Biochemist: The target is an SRPBCC family protein, and the binder is a 72-residue minibinder. Every structure and every binding outcome discussed here is computed, not measured.
Target sequence: MSEYKASRAMAAPPGQVFDEASDPRTMERWLPRELHIEAQRPPAVTVSHGPDAERERALLRVERDRLRLEWGTRDSGRYAGWLQVTGGASGTSEVTVHLAFSDPATAPPAWQVETELRQSLDRLADQVRLRTRHPA
Starting binder, the first reference: MEKEYKIALEFLRELVENGKIDESGYEFLYALLEWAREDGNYDFFFHFLKNRAEDYGLEEEYEKFKEELRKA

Predicted structure:
Amino acid sequence: MSEYKASRAMAAPPGQVFDEASDPRTMERWLPRELHIEAQRPPAVTVSHGPDAERERALLRVERDRLRLEWGTRDSGRYAGWLQVTGGASGTSEVTVHLAFSDPATAPPAWQVETELRQSLDRLADQVRLRTRHPA
Amino acid sequence: MEKEYKIALEFLRELVENGKIDESGYEFLYALLEWAREDGNYDFFFHFLKNRAEDYGLEEEYEKFKEELRKA
């Protein structure tokens, strides 16, 4: 098993950040993999990796009361991830993302996973900023 | 039947019954447990469960579960 973790501060309250992170219509824009999510029976969902890709079983769980998001696939690279949002100072937040791969031999190189996690958090931060484009 | 599987499943059921996790949380962890049983390797499941226990304030419950595993 291999695991990776990254954190980033976000310039929005925790609820807003979590709502953006957990919206299934925009979630795939920040996640490190290219997943299309079709919610059928939470936590069980069907996913694909593109327009012609095979559908496969996956898990997606949203727990808004705890600001926690959990996801994972079985058949494509056997991994799970979770995101946790915590409050920061003065209406800011900190987002932490974990990925764990069950088989290190089939996982991407560590440097690639770490880069993807950082880029994913940067994309989420951008989405949060766009969501707040209206004047307060 | 693997002792680890039985002990882990009982632990998840107790968490639901005691209101520590809801049904969707149980279904997620149950899916990971089933994957561990099919693979014959529980390390991924235990790691995920530990992280959830830490995030949910369930450290005492997790330590009791670990002790039960050691005795098995």
What is H47Y, in the binder's helix 3, predicted to do to affinity for the target?

Structural biologist: Raises it, by a large predicted margin, so H47Y is carried into the reference. His47 packs on the target's Met1 and Glu3 and hydrogen-bonds to Glu3. Tyr47 gives up Glu3 but keeps Met1, adds Ala80, Gly81, Trp82, His98 and Ala100, and hydrogen-bonds to His98. The likely reason is that a larger aromatic ring covers more of this mostly nonpolar patch while its hydroxyl still offers polar contact.

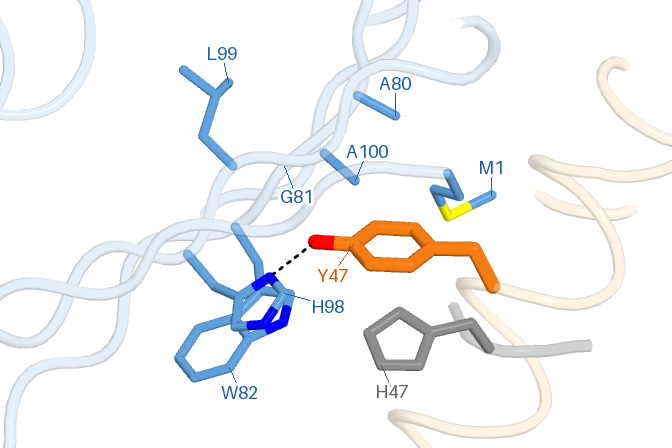
Close-up of H47Y, with the old side chain in gray, the new one in orange and the target's Met1, Ala80, Gly81, Trp82, His98, Leu99 and Ala100 in blue. Dashes in these pictures mark polar contacts in a single prediction; a bond that most other predictions lack is treated as absent in the text.

Biochemist: How would Y5F, in helix 1, change the interaction with the target?

Structural biologist: It likely wouldn't change it; the variant is predicted to be about level, and the reference stays as it was. Neither Tyr5 nor Phe5 has a steady contact with the target, which probably explains the result. Elsewhere the binder's Tyr56 loses a hydrogen bond to the target's Glu63, and Phe28 gains packing on Leu60.

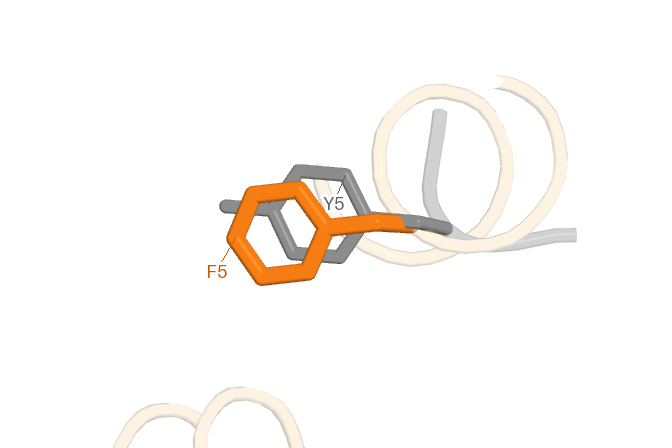
Close-up of Y5F, where no target residue is close enough to be drawn.

Biochemist: Describe the predicted binding consequence of the N51D variant, in helix 3.

Structural biologist: None. The reference keeps Asn51, which packs on the target's Trp82. Asp51 trades that for a salt bridge with Arg68, but also puts its negative charge close to Glu70. Attraction to one and repulsion from the other may roughly cancel.

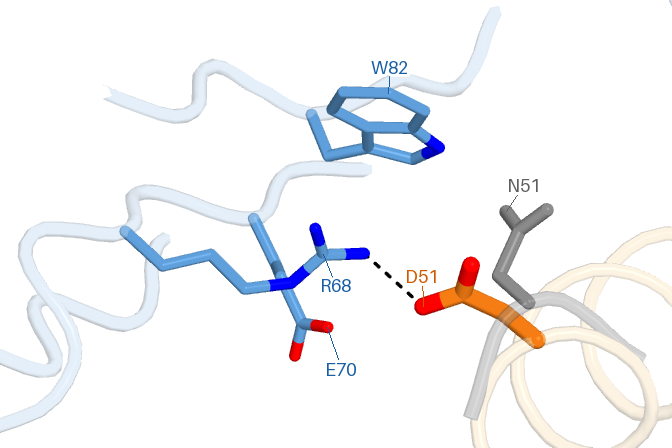
Close-up of N51D with the target's Arg68, Glu70 and Trp82.

Biochemist: Is D43F, at another helix 3 position, a predicted upgrade over the reference?

Structural biologist: No, it's a downgrade, and a large one by prediction, so Asp43 stays. Asp43 packs on the target's Met1 and hydrogen-bonds to Ser102. Phe43 touches more of the target, packing on Met1, Tyr79, Ala80, Ala100, Phe101 and Ser102, but it cannot replace the carboxylate's polar contact. The cost may also lie elsewhere: the binder's Asp22 loses its salt bridge with Arg61, Phe28 comes off Trp71, and Ala31 comes off Leu59.

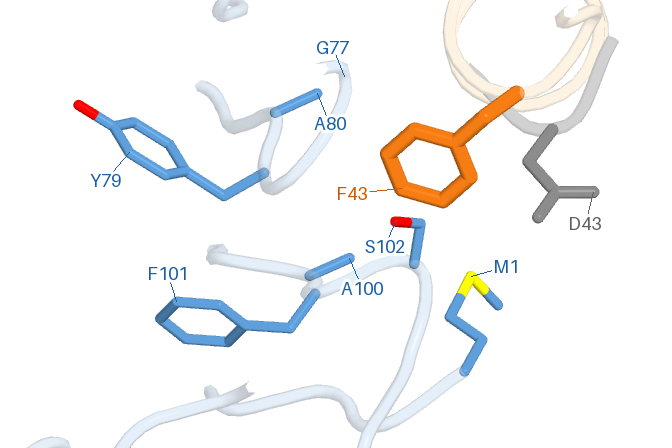
Close-up of D43F with the target's Met1, Gly77, Tyr79, Ala80, Ala100, Phe101 and Ser102.

Biochemist: Would the D55K variant, also in helix 3, hurt the binder's grip on the target?

Structural biologist: No, binding is predicted to hold steady, and the reference is unchanged. Asp55 forms a salt bridge with the target's Arg68. Lys55 reverses the charge and loses that bridge, but hydrogen-bonds to Gln84 instead. The new partner may make up for the old one.

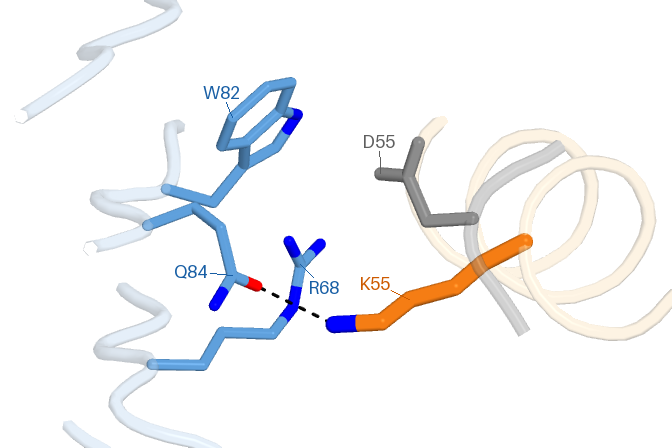
Close-up of D55K with the target's Arg68, Trp82 and Gln84.

Biochemist: How is the predicted favourability of binding affected by L32M + N41L, one swap in helix 2 and one in a loop?

Structural biologist: It is essentially unaffected, so neither swap is kept. Leu32 packs on the target's Leu59; Met32 does too, and also reaches Gly72. Asn41 has only a slight contact with Ser102, whereas Leu41 packs on Arg78. The binder's Asp43 gains a salt bridge with Arg78, while Trp35 loses Thr73. The contacts don't show why these changes add up to so little, or what each swap does alone.

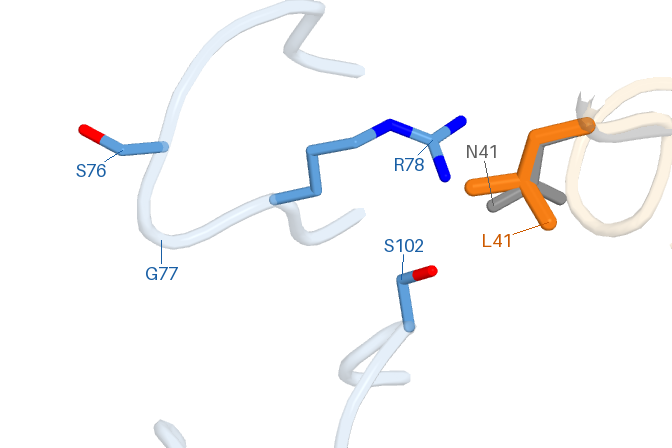
Close-up of N41L from this pair, with the target's Ser76, Gly77, Arg78 and Ser102.

Biochemist: What does G25Q + A31V, both in helix 2, do to predicted affinity?

Structural biologist: Reduces it, plainly, so the reference keeps Gly25 and Ala31. Gln25 packs on the target's Arg61, which Gly25 only grazes. Val31 stays on Leu59, as Ala31 was. Elsewhere the binder's Phe28 loses Trp71, Trp35 loses Thr73 and Tyr47 loses Gly81. Those losses fit a weaker interface, but the pair doesn't reveal which swap causes them.

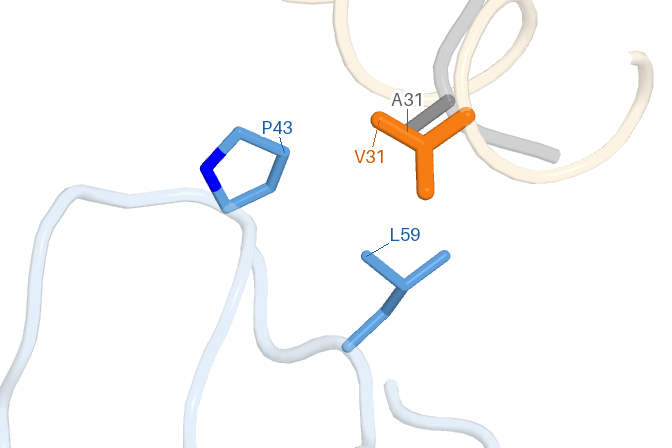
Close-up of A31V from this pair, with the target's Pro43 and Leu59.

Biochemist: How would W35N, in helix 2, change the interaction with the target?

Structural biologist: It would weaken it greatly, by prediction, and Trp35 stays. Trp35 packs across the target's Arg57, Ala58, Leu59, Thr73 and Arg74. Asn35 keeps only Arg74, packing on it and hydrogen-bonding to its backbone. The likely reason is that a small polar side chain can't replace the broad surface of tryptophan. The binder's Glu38 and Asp39 also lose their salt bridges with Arg74.

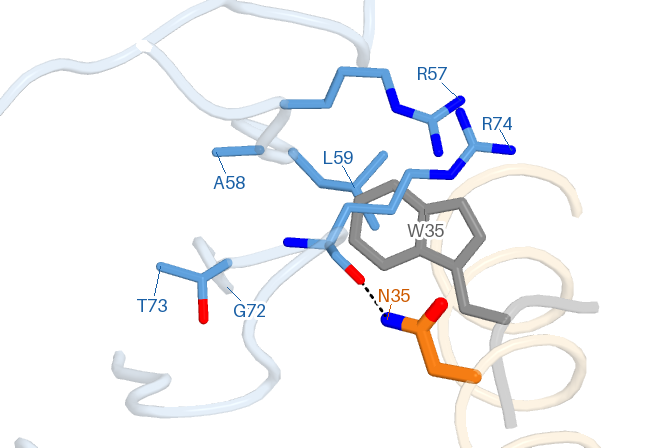
Close-up of W35N with the target's Arg57, Ala58, Leu59, Gly72, Thr73 and Arg74.

Biochemist: What is the predicted binding consequence of the G25Q + N41L variant, which puts one swap in helix 2 and one in a loop?

Structural biologist: Improvement, and a large one. Both swaps join H47Y in the reference. Gln25, like Gly25, makes only slight contact with the target's Arg61. Leu41 packs on Arg78 instead of brushing Ser102, and the binder's Asp43 gains a salt bridge with Arg78. Those same gains came with L32M + N41L, which was only level, so they don't explain the result by themselves. The credit belongs to the pair.

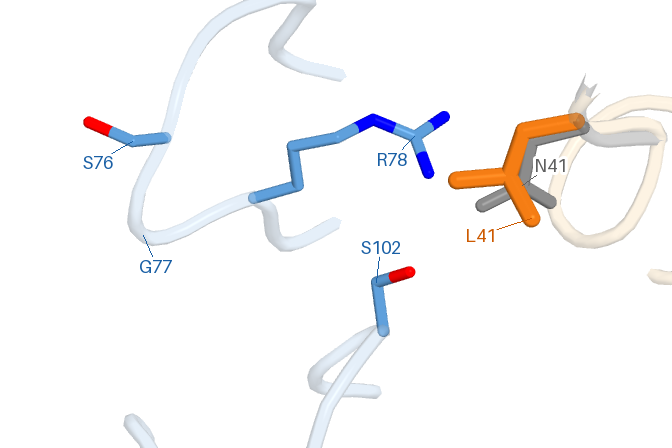
Close-up of N41L from this pair, with the target's Ser76, Gly77, Arg78 and Ser102.

Biochemist: Is F11K + D55S, in helices 1 and 3, an upgrade over this new reference?

Structural biologist: No, it's a large predicted downgrade, and neither swap is kept. Residue 11 has no steady target contact as Phe or Lys. In the reference, Asp55 bridges to the target's Arg68 and its backbone hydrogen-bonds to Arg66; Ser55 has no steady contact at all. The lost charge pairing is a plausible cause, but the pair alone can't settle it.

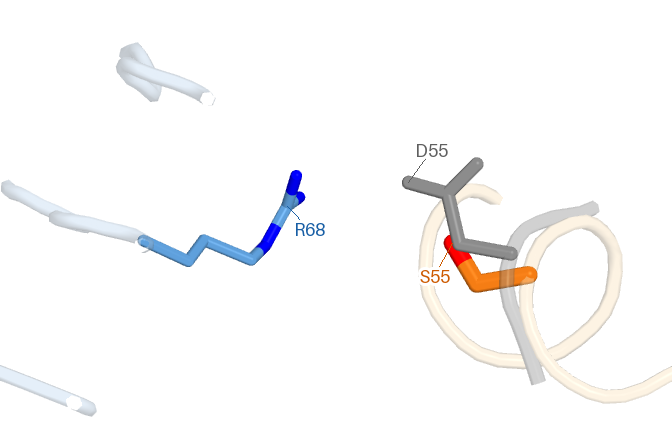
Close-up of D55S from this pair, with the target's Arg68.

Biochemist: Would D55S by itself hurt the binder's grip on the target?

Structural biologist: Yes, it is predicted to weaken binding greatly, so Asp55 stays. This swap is damaging without F11K, whose own effect remains unknown. Ser55 only grazes Arg66 and Arg68. Serine has no charge to pair with Arg68 and, unlike Lys55 on the earlier reference, finds no new partner. The binder's Phe28 also loses Trp71.

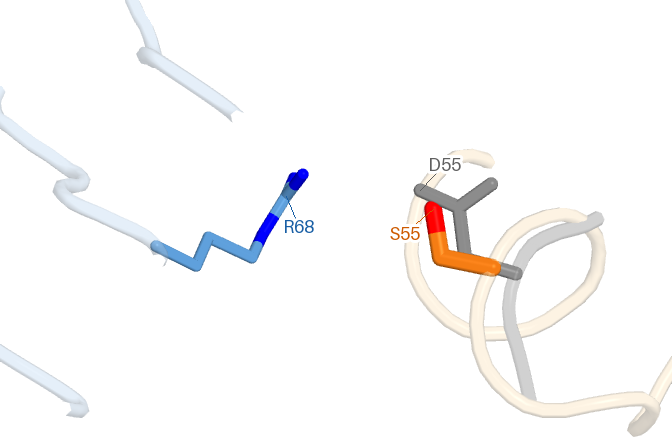
Close-up of D55S on its own, with the target's Arg68.

Biochemist: How is the predicted favourability of binding affected by A31K, in helix 2?

Structural biologist: It goes down, by a lot, and Ala31 stays. Both Ala31 and Lys31 pack on the target's Leu59, so the direct contact list doesn't explain the drop. A long, charged side chain is probably a poor match for a leucine. Elsewhere, the binder's Phe28 loses Trp71 and Tyr47 loses Gly81, though Tyr47 gains a hydrogen bond to Trp82.

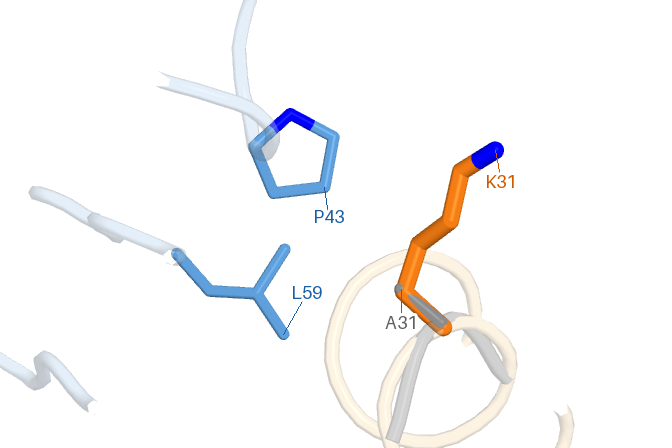
Close-up of A31K with the target's Pro43 and Leu59.

Biochemist: What does N51Q + D55S, both in helix 3, do to predicted affinity?

Structural biologist: Reduces it, plainly, and the reference is unchanged. Gln51 keeps the hydrogen bond to the target's Arg68 that Asn51 makes in this reference. Ser55 again loses the salt bridge with Arg68, leaving a slight contact with Arg66. That loss probably matters, since D55S is harmful alone; the effect of N51Q is not isolated.

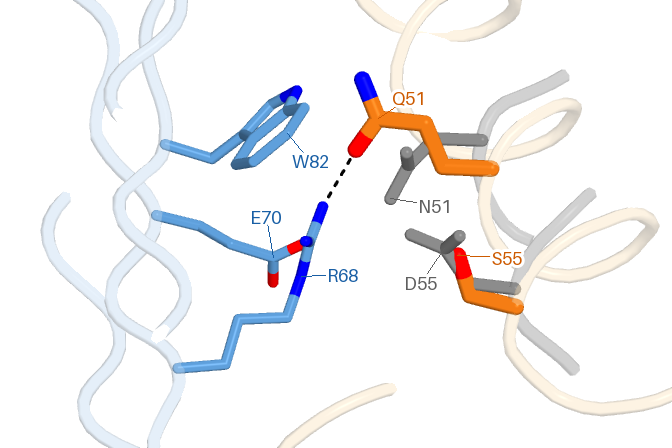
Close-up of N51Q and D55S with the target's Arg68, Glu70 and Trp82.

Biochemist: How would D43G + D55S, again both in helix 3, change the interaction?

Structural biologist: It would weaken it greatly, by prediction, so both aspartates stay. Asp43 now packs on the target's Met1, bridges to Arg78 and hydrogen-bonds to Ser102; Gly43 only grazes Met1. Ser55 loses the bridge to Arg68. Two acidic side chains are gone from an arginine-rich surface, which likely hurts, but the share due to D43G can't be separated.

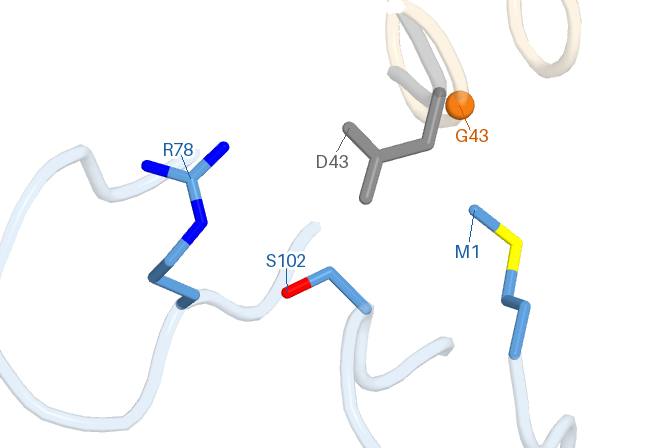
Close-up of D43G from this pair, with the target's Met1, Arg78 and Ser102.

Biochemist: Describe the predicted consequence of A31K + F48M, in helices 2 and 3.

Structural biologist: Decline, and a large one; the reference keeps Ala31 and Phe48. Phe48 packs on the target's Glu70, Trp71, Ala80 and Gly81. For the variant, the modelled complex is too uncertain for its contacts to be read. A31K is already harmful alone, so this says little about F48M.

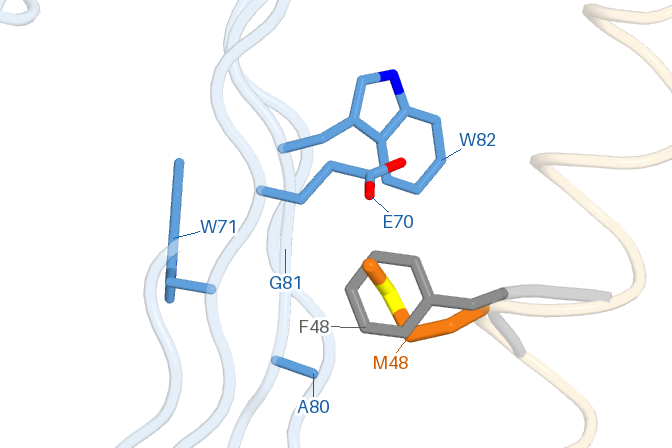
Close-up of F48M from this pair, with the target's Glu70, Trp71, Ala80, Gly81 and Trp82.

Biochemist: Is F44M, in helix 3, a predicted upgrade over the reference?

Structural biologist: No, it's a downgrade, again large by prediction, and Phe44 stays. Phe44 packs on the target's Met1, Arg78, Tyr79, Ala80 and Ser102, while Met44 keeps only Arg78 and Tyr79. Methionine is nonpolar too, but it lacks the aromatic ring, which probably accounts for some of the lost coverage. The binder's Phe28 also loses Trp71.

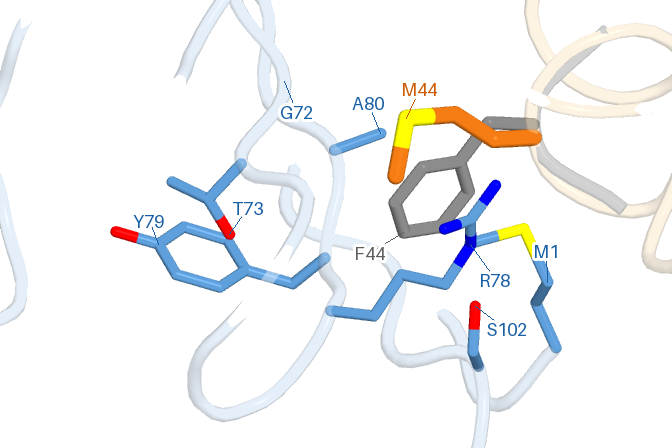
Close-up of F44M with the target's Met1, Gly72, Thr73, Arg78, Tyr79, Ala80 and Ser102.

Biochemist: Which design is the overall best, and what does this target want from a binder?

Structural biologist: The best is the reference carrying H47Y, G25Q and N41L, predicted to bind far better than the starting design.
Final binder: MEKEYKIALEFLRELVENGKIDESQYEFLYALLEWAREDGLYDFFFYFLKNRAEDYGLEEEYEKFKEELRKA

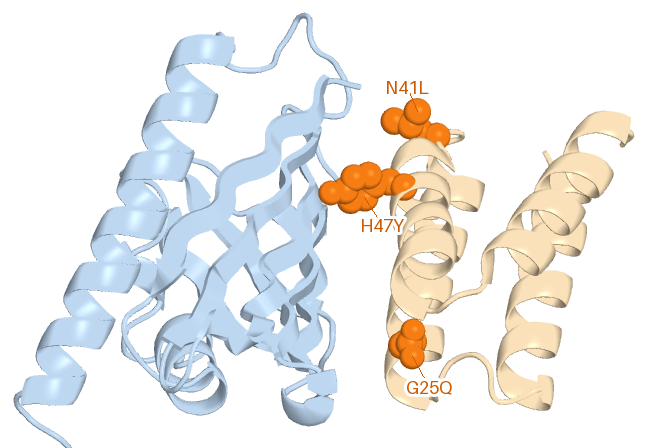
The whole final complex, with the target in pale blue, the binder in pale orange and the side chains that differ from the start as orange spheres.

The predictions favor large aromatics at three binder positions: Trp35 across Arg57 to Leu59 and Thr73 to Arg74, Phe44 by Met1 and Arg78 to Ala80, and Tyr47 by Met1, Trp82 and His98. Asn35, Met44 and His47 all fare much worse. Phe28 and Phe48 also pack well, but neither has been tested alone; Phe28 losing Trp71 recurs in many weaker variants.

The target's arginines favor acidic partners. Keep Asp43 near Arg78 and Ser102: Phe43 is predicted to be much worse despite more contacts. Keep Asp55 near Arg68 and avoid serine there, though lysine was tolerated on the earlier reference. Glu38 and Asp39 pair with Arg74 but were never changed.

At position 31, facing Leu59, keep alanine and avoid lysine; valine is doubtful, having been tried only alongside G25Q. Gln25 and Leu41 are favored together, with neither proven alone. Position 51 accepts Asn or Asp about equally, and position 5, away from the target, accepts Tyr or Phe.